User: The target is an ECF-subfamily RNA polymerase sigma factor from Actinomycetes.

Target sequence: MSAQSEDFDAFYTATHKRMVATVYAMTGDLVEAEDAVQEAYVRAWQRWDRLTRDDGDPLPWVRTVAMRLAISTWRRTRGRLLAHFRHGPDADVPELSADRVALLNALRELNPDQRQVVILHHLLDLPVEQVARETGASSGAVRTRLSRARKALGERLAEPTVFTTEGVVRHG

Starting binder: MLETLRRFEELLAQYLGPGQMAMVRRLVKQIKKNPDDIEVKREILEAILDGLKDDIPEEAYEELKRLAKRVLGED

Here is the predicted structure of the unmutated complex.
Amino acid sequence: MSAQSEDFDAFYTATHKRMVATVYAMTGDLVEAEDAVQEAYVRAWQRWDRLTRDDGDPLPWVRTVAMRLAISTWRRTRGRLLAHFRHGPDADVPELSADRVALLNALRELNPDQRQVVILHHLLDLPVEQVARETGASSGAVRTRLSRARKALGERLAEPTVFTTEGVVRHG
Amino acid sequence: MLETLRRFEELLAQYLGPGQMAMVRRLVKQIKKNPDDIEVKREILEAILDGLKDDIPEEAYEELKRLAKRVLGED
Repeated sequence: MSAQSEDFDAFYTATHKRMVATVYAMTGDLVEAEDAVQEAYVRAWQRWDRLTRDDGDPLPWVRTVAMRLAISTWRRTRGRLLAHFRHGPDADVPELSADRVALLNALRELNPDQRQVVILHHLLDLPVEQVARETGASSGAVRTRLSRARKALGERLAEPTVFTTEGVVRHG
Repeated sequence: MLETLRRFEELLAQYLGPGQMAMVRRLVKQIKKNPDDIEVKREILEAILDGLKDDIPEEAYEELKRLAKRVLGED
């Protein structure tokens, strides 16, 4: 047994469930989210030595790949108009509050680029610089996408407390 | 091909943890969905074997190589 094999197994076990939940916020479809996530972990497994060299953290890389795959799936699904009936069973997903359901529905109204930056910055609390690295965009582009996404989400949500990054803010 | 893939997975399961076996099972599923695409099958099998070369006993590695050749129709 090599330390590499045990390190990957521990990483997968510790991170996989949360990764699926994150990508589910992107896809709205658990089967699609699990598929994208598993593919990302396969690719990470194949590159494990490189990803962990010099105390490297593989988590951002896996997230980047999984999100990119989810965006590709979204484009294909939208073009075929078949996504309406591909709801997987939600029984294996943690309990969804009304706030989480409203957020997921609002996220579906965003284009993929906007949705991704909202998930990374607002749901995962990543700074703009990290979001830029993971999306391959400039920090300026990320800020623009976030600004446009906030406007779109605020127009759909009567109380933007779910949307804001500055803590809980009530109307007024 | 299905029986050979089952033996491949069973042998790997003796050496790999649950997370790694989840990856193997996904990769094997892709082979099963592309039974006539030799390039897809080769890429997948080589990726699995390259990751294991120094991690398992030599005799197990050689058996995995034999099973892979059988899946590819090269034995």

Reply: All structures here, and all verdicts on whether an edit strengthens, weakens or preserves binding, are computed rather than measured.

User: Give me a call on the binder edits L16W/G17Y: keep, cut, or indifferent?

Reply: Cut; predicted binding worsens. In this binder loop, L16 has no steady target contact and G17 only grazes the target's D9. The mutant cannot be placed reliably, so its contacts offer no explanation. The starting binder remains the template, the best design so far.

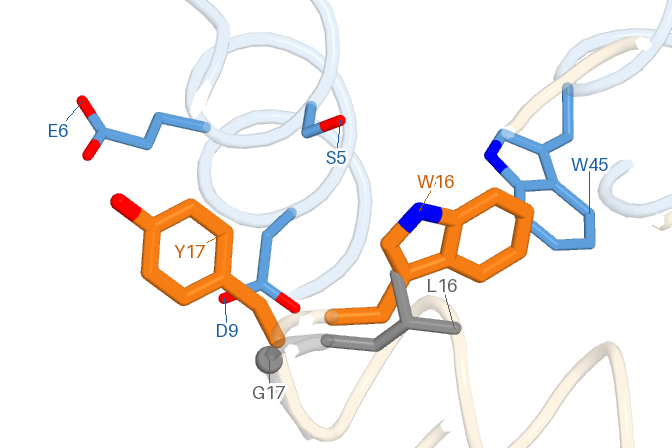
L16W/G17Y overlaid on the template's pose near target S5, D9 and W45, with old side chains gray, new ones orange and target residues blue. Each close-up shows one of several predicted models, with close polar atoms joined by dashes; the text counts only contacts that most of the models share.

User: If the binder carried A22Y/R26T, would its binding get stronger?

Reply: No, it is predicted to weaken, so the template stays. On binder helix 2, A22 rests against target Y12, while R26 lies along target Q38 and forms salt bridges with D35 and E39. The mutant has no dependable pose, and either edit could be responsible.

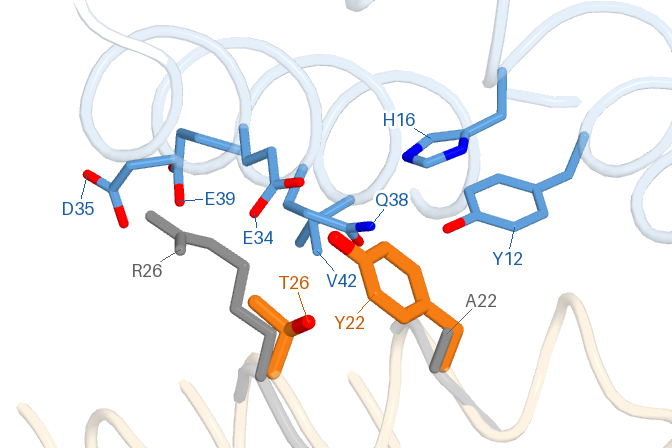
A22Y/R26T overlaid on the template's pose, with target Y12, D35, Q38 and E39.

User: State whether R26Y is favourable or unfavourable for binding.

Reply: Favourable, by prediction. The binder gives up arginine's salt bridges and its hydrogen bond to the backbone of target D35. Tyrosine still packs against target Q38 and E39, hydrogen-bonds to E39 and adds contact with V42. Its ring and hydroxyl may suit a patch that is partly nonpolar and partly polar. R26Y enters the template.

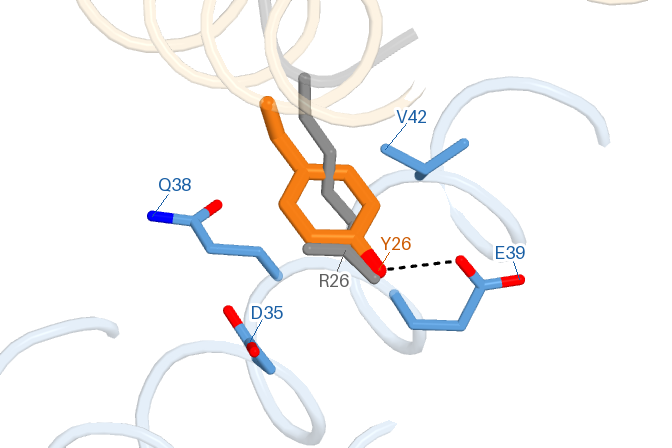
R26Y beside target D35, Q38, E39 and V42.

User: Keep, cut, or indifferent on M23F/D55N?

Reply: Cut; modelled binding worsens sharply. Binder M23, on helix 2, nestles among target F8, Y12, Y41, V42 and W45, and binder loop residue D55 hydrogen-bonds to target S5. No trustworthy pose emerges for the mutant. A rigid ring may fit that hydrophobic cluster less well than flexible methionine, but the edits' effects cannot be separated.

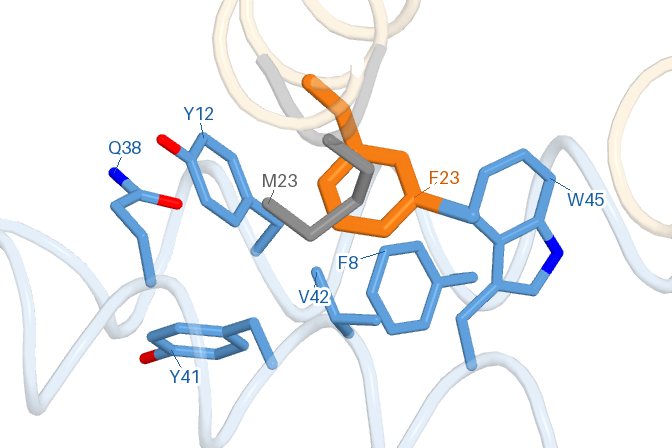
M23F among target F8, Y12, Y41, V42 and W45.

User: Would Y26V/D55S make binding stronger?

Reply: No, it is expected to weaken greatly, and the template stands. The edits remove the ring lying against target Q38, E39 and V42 and the carboxylate bonded to target S5. The mutant's placement is uncertain, and this pair alone cannot show which loss matters.

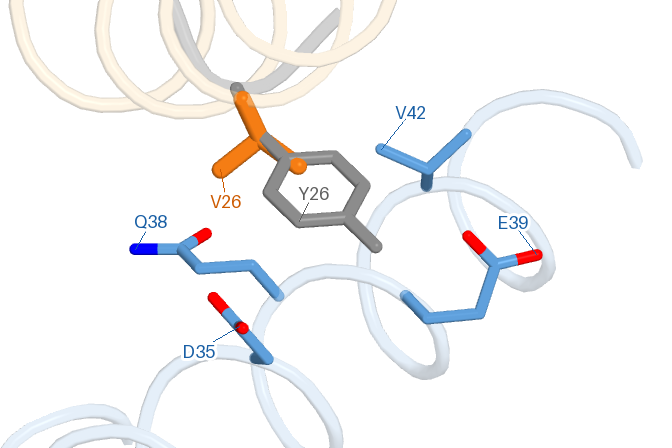
Y26V overlaid on the template's pose, with target Q38, E39 and V42.

User: Is L27I favourable or unfavourable?

Reply: Unfavourable in the prediction, so leucine stays. Binder L27, on helix 2, sits against target V42, whereas the mutant finds no convincing pose. Isoleucine is the same size and also hydrophobic but branches nearer the backbone, which suggests that shape matters here.

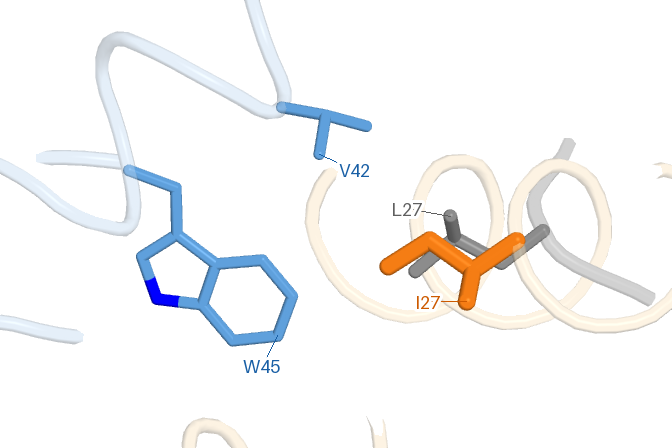
L27I near target V42 and W45.

User: What is your call on Y26N?

Reply: Cut; predicted binding falls steeply. Asparagine can form hydrogen bonds, but probably lacks the reach and broad surface that tyrosine offers target Q38, E39 and V42. That remains an inference, since the mutant's contacts are unresolved.

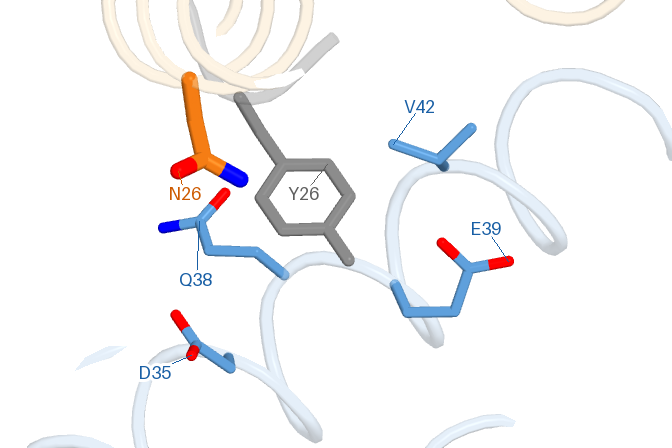
Y26N with target D35, Q38, E39 and V42.

User: If the binder carried D55S/E58P, would it bind more strongly?

Reply: Yes, it is predicted to. Binder position 55 trades its hydrogen bond to target S5 for a faint touch, and position 58, on helix 4, has no steady target contact before or after. Elsewhere, binder Q20 gains a hydrogen bond to target W45. The benefit may be indirect, and neither edit can be credited alone. Both join R26Y in the template.

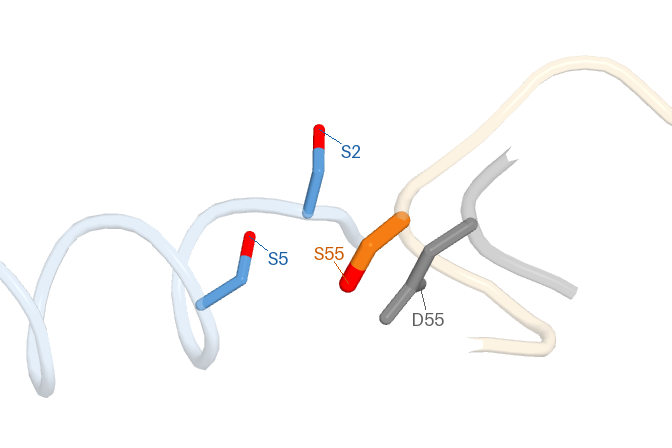
D55S near target S2 and S5.

User: State whether L27A/S55Q is favourable or unfavourable.

Reply: Strongly unfavourable, as modelled, so neither is kept. Binder Q55 packs against target S5, which serine only brushed, but A27 loses leucine's contact with target V42. The hydrogen bond from binder Q20 to target W45 also disappears. Lost hydrophobic packing is a plausible cause, though this mutant does not isolate it.

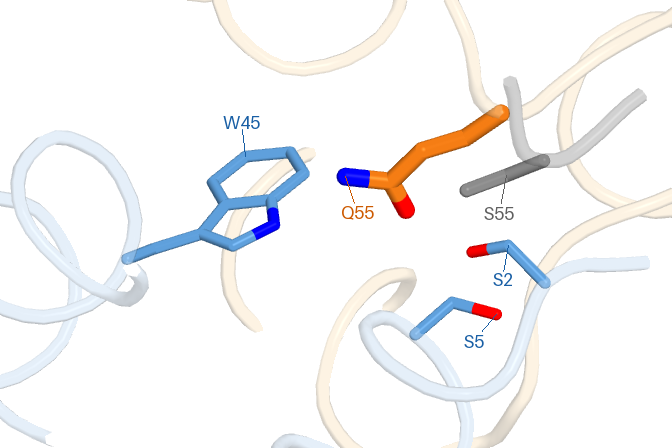
S55Q with target S2, S5 and W45.

User: Give me a call on A47I.

Reply: Keep; predicted binding improves greatly. On binder helix 3, alanine hardly reaches target Q46, while isoleucine packs against it. Binder P18 also gains contact with target D9. The larger side chain probably fills space that alanine leaves open. A47I goes into the template.

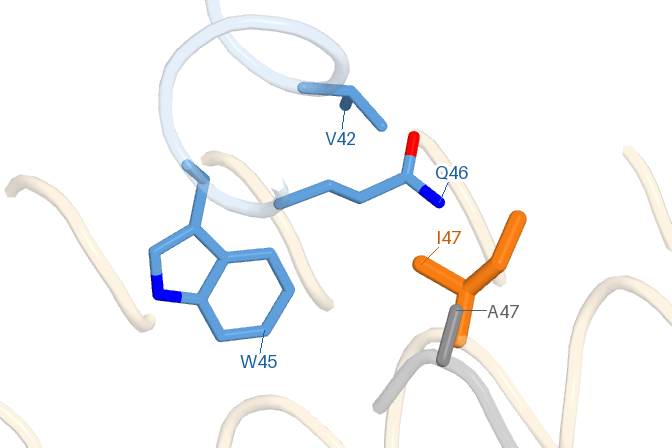
A47I beside target V42, W45 and Q46.

User: Would binding get stronger with K29R?

Reply: No, computed binding stays about the same. Binder K29, on helix 2, just skims target D35, and arginine forms a salt bridge with it. The cost of pulling both charges away from water may offset their attraction. The template retains K29.

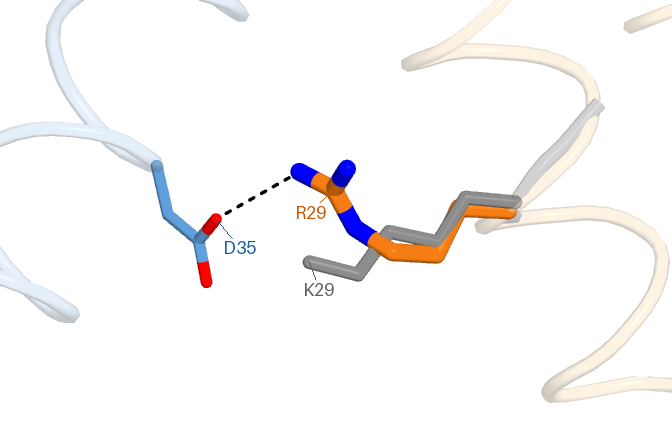
K29R next to target D35.

User: Is A22L/M23Y favourable or unfavourable for binding?

Reply: Highly unfavourable, by prediction, leaving the template unchanged. Binder A22 and M23 both lie against target Y12, with M23 also meeting the rest of the hydrophobic cluster. Enlarging both could crowd that area, but without a reliable mutant pose the cause stays open.

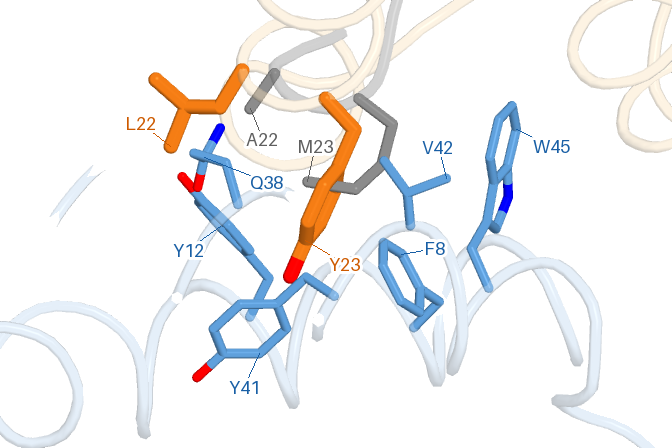
A22L/M23Y overlaid on the template's pose, with target F8, Y12, Y41, V42 and W45.

User: Keep, cut, or indifferent on A22L/L27F?

Reply: Cut; predicted binding is much worse. Bulkier side chains replace those facing target Y12 and V42, and where the mutant sits is unclear. It shares A22L with the previous mutant, but that edit never appears alone, so it cannot take the blame by itself.

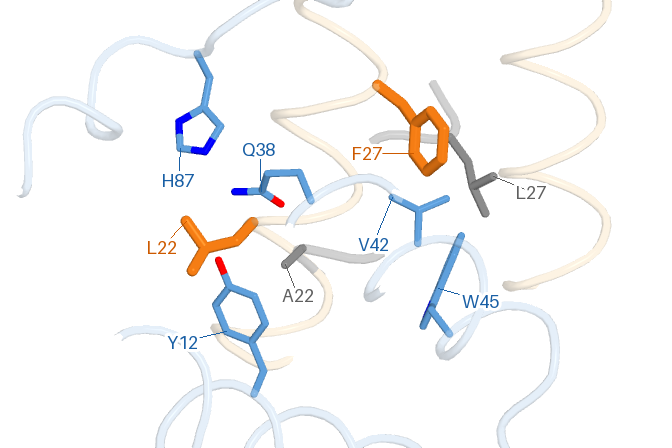
A22L/L27F with target Y12, Q38, V42 and W45.

User: If the binder carried Y26V as its only new edit, would binding get stronger?

Reply: No, it is predicted to weaken, so Y26 stays. Valine keeps contact with target Q38 but loses the packing against E39 and V42, along with the hydrogen bond to E39. As with asparagine, a short side chain seems unable to span this patch.

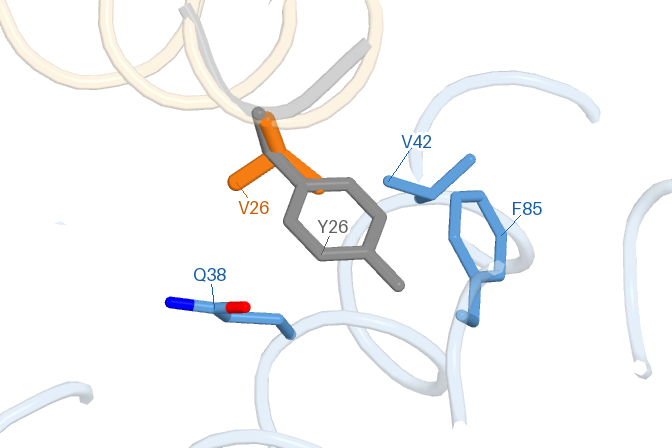
Y26V, with the template overlaid on the mutant's pose, near target Q38, V42 and F85.

User: State whether D54M is favourable or unfavourable.

Reply: Neither; it looks neutral in the prediction. This binder loop position only grazes target S2 with either side chain, which may be why removing its charge matters little. The template keeps D54.

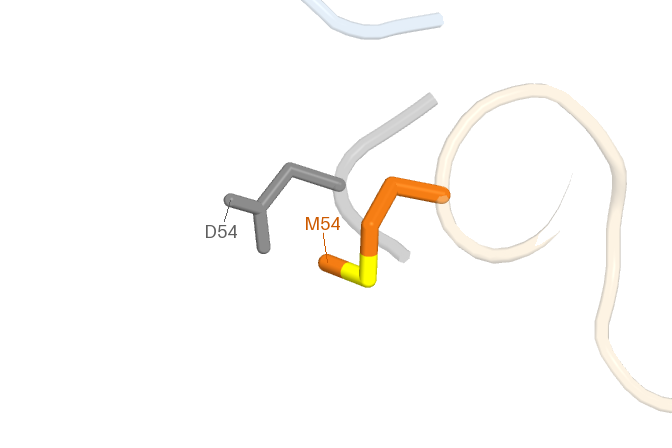
D54M, with no target residue close enough to be drawn.

User: Which design ranks best overall?

Reply: The template carrying R26Y/A47I/D55S/E58P, which has a confidently modelled interface and is predicted to bind far better than the start.

Its sequence: MLETLRRFEELLAQYLGPGQMAMVRYLVKQIKKNPDDIEVKREILEIILDGLKDSIPPEAYEELKRLAKRVLGED

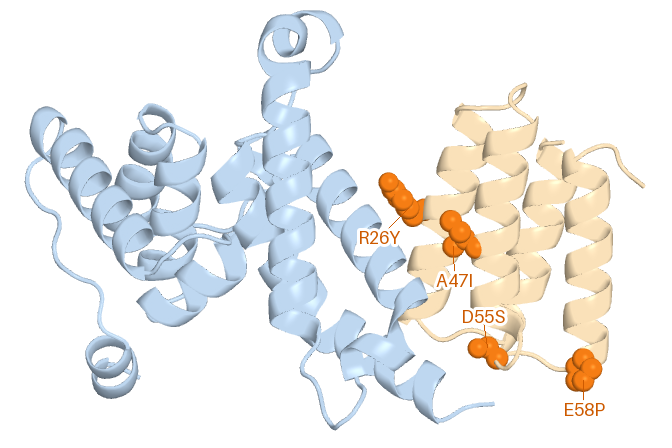
The whole final complex, with the target pale blue, the binder pale orange and side chains that differ from the start as orange spheres.

User: What does this target want from a binder?

Reply: The predictions favour an interface centred on binder helix 2. It offers flexible, hydrophobic M23 to target F8, Y12, Y41, V42 and W45, small A22 to target Y12, and L27 to target V42. At binder position 26, tyrosine does best among the residues tried, spanning target Q38, E39 and V42 and hydrogen-bonding to E39. Binder G19 and Q20 make backbone hydrogen bonds to target D9, and Q20 also rests against target S5 and W45.

On helix 3, the predictions strongly favour isoleucine over alanine at 47, against target Q46, while binder L52 meets target W45. Binder S55 and P58 are favoured as a pair despite little direct contact.

They argue against short side chains at binder position 26 and against replacing L27. Extra bulk at 22 or 23 also looks risky, though that evidence comes only from paired edits. Salt bridges to target D35 appear dispensable: well-fitted packing seems to count for more than pairing charges.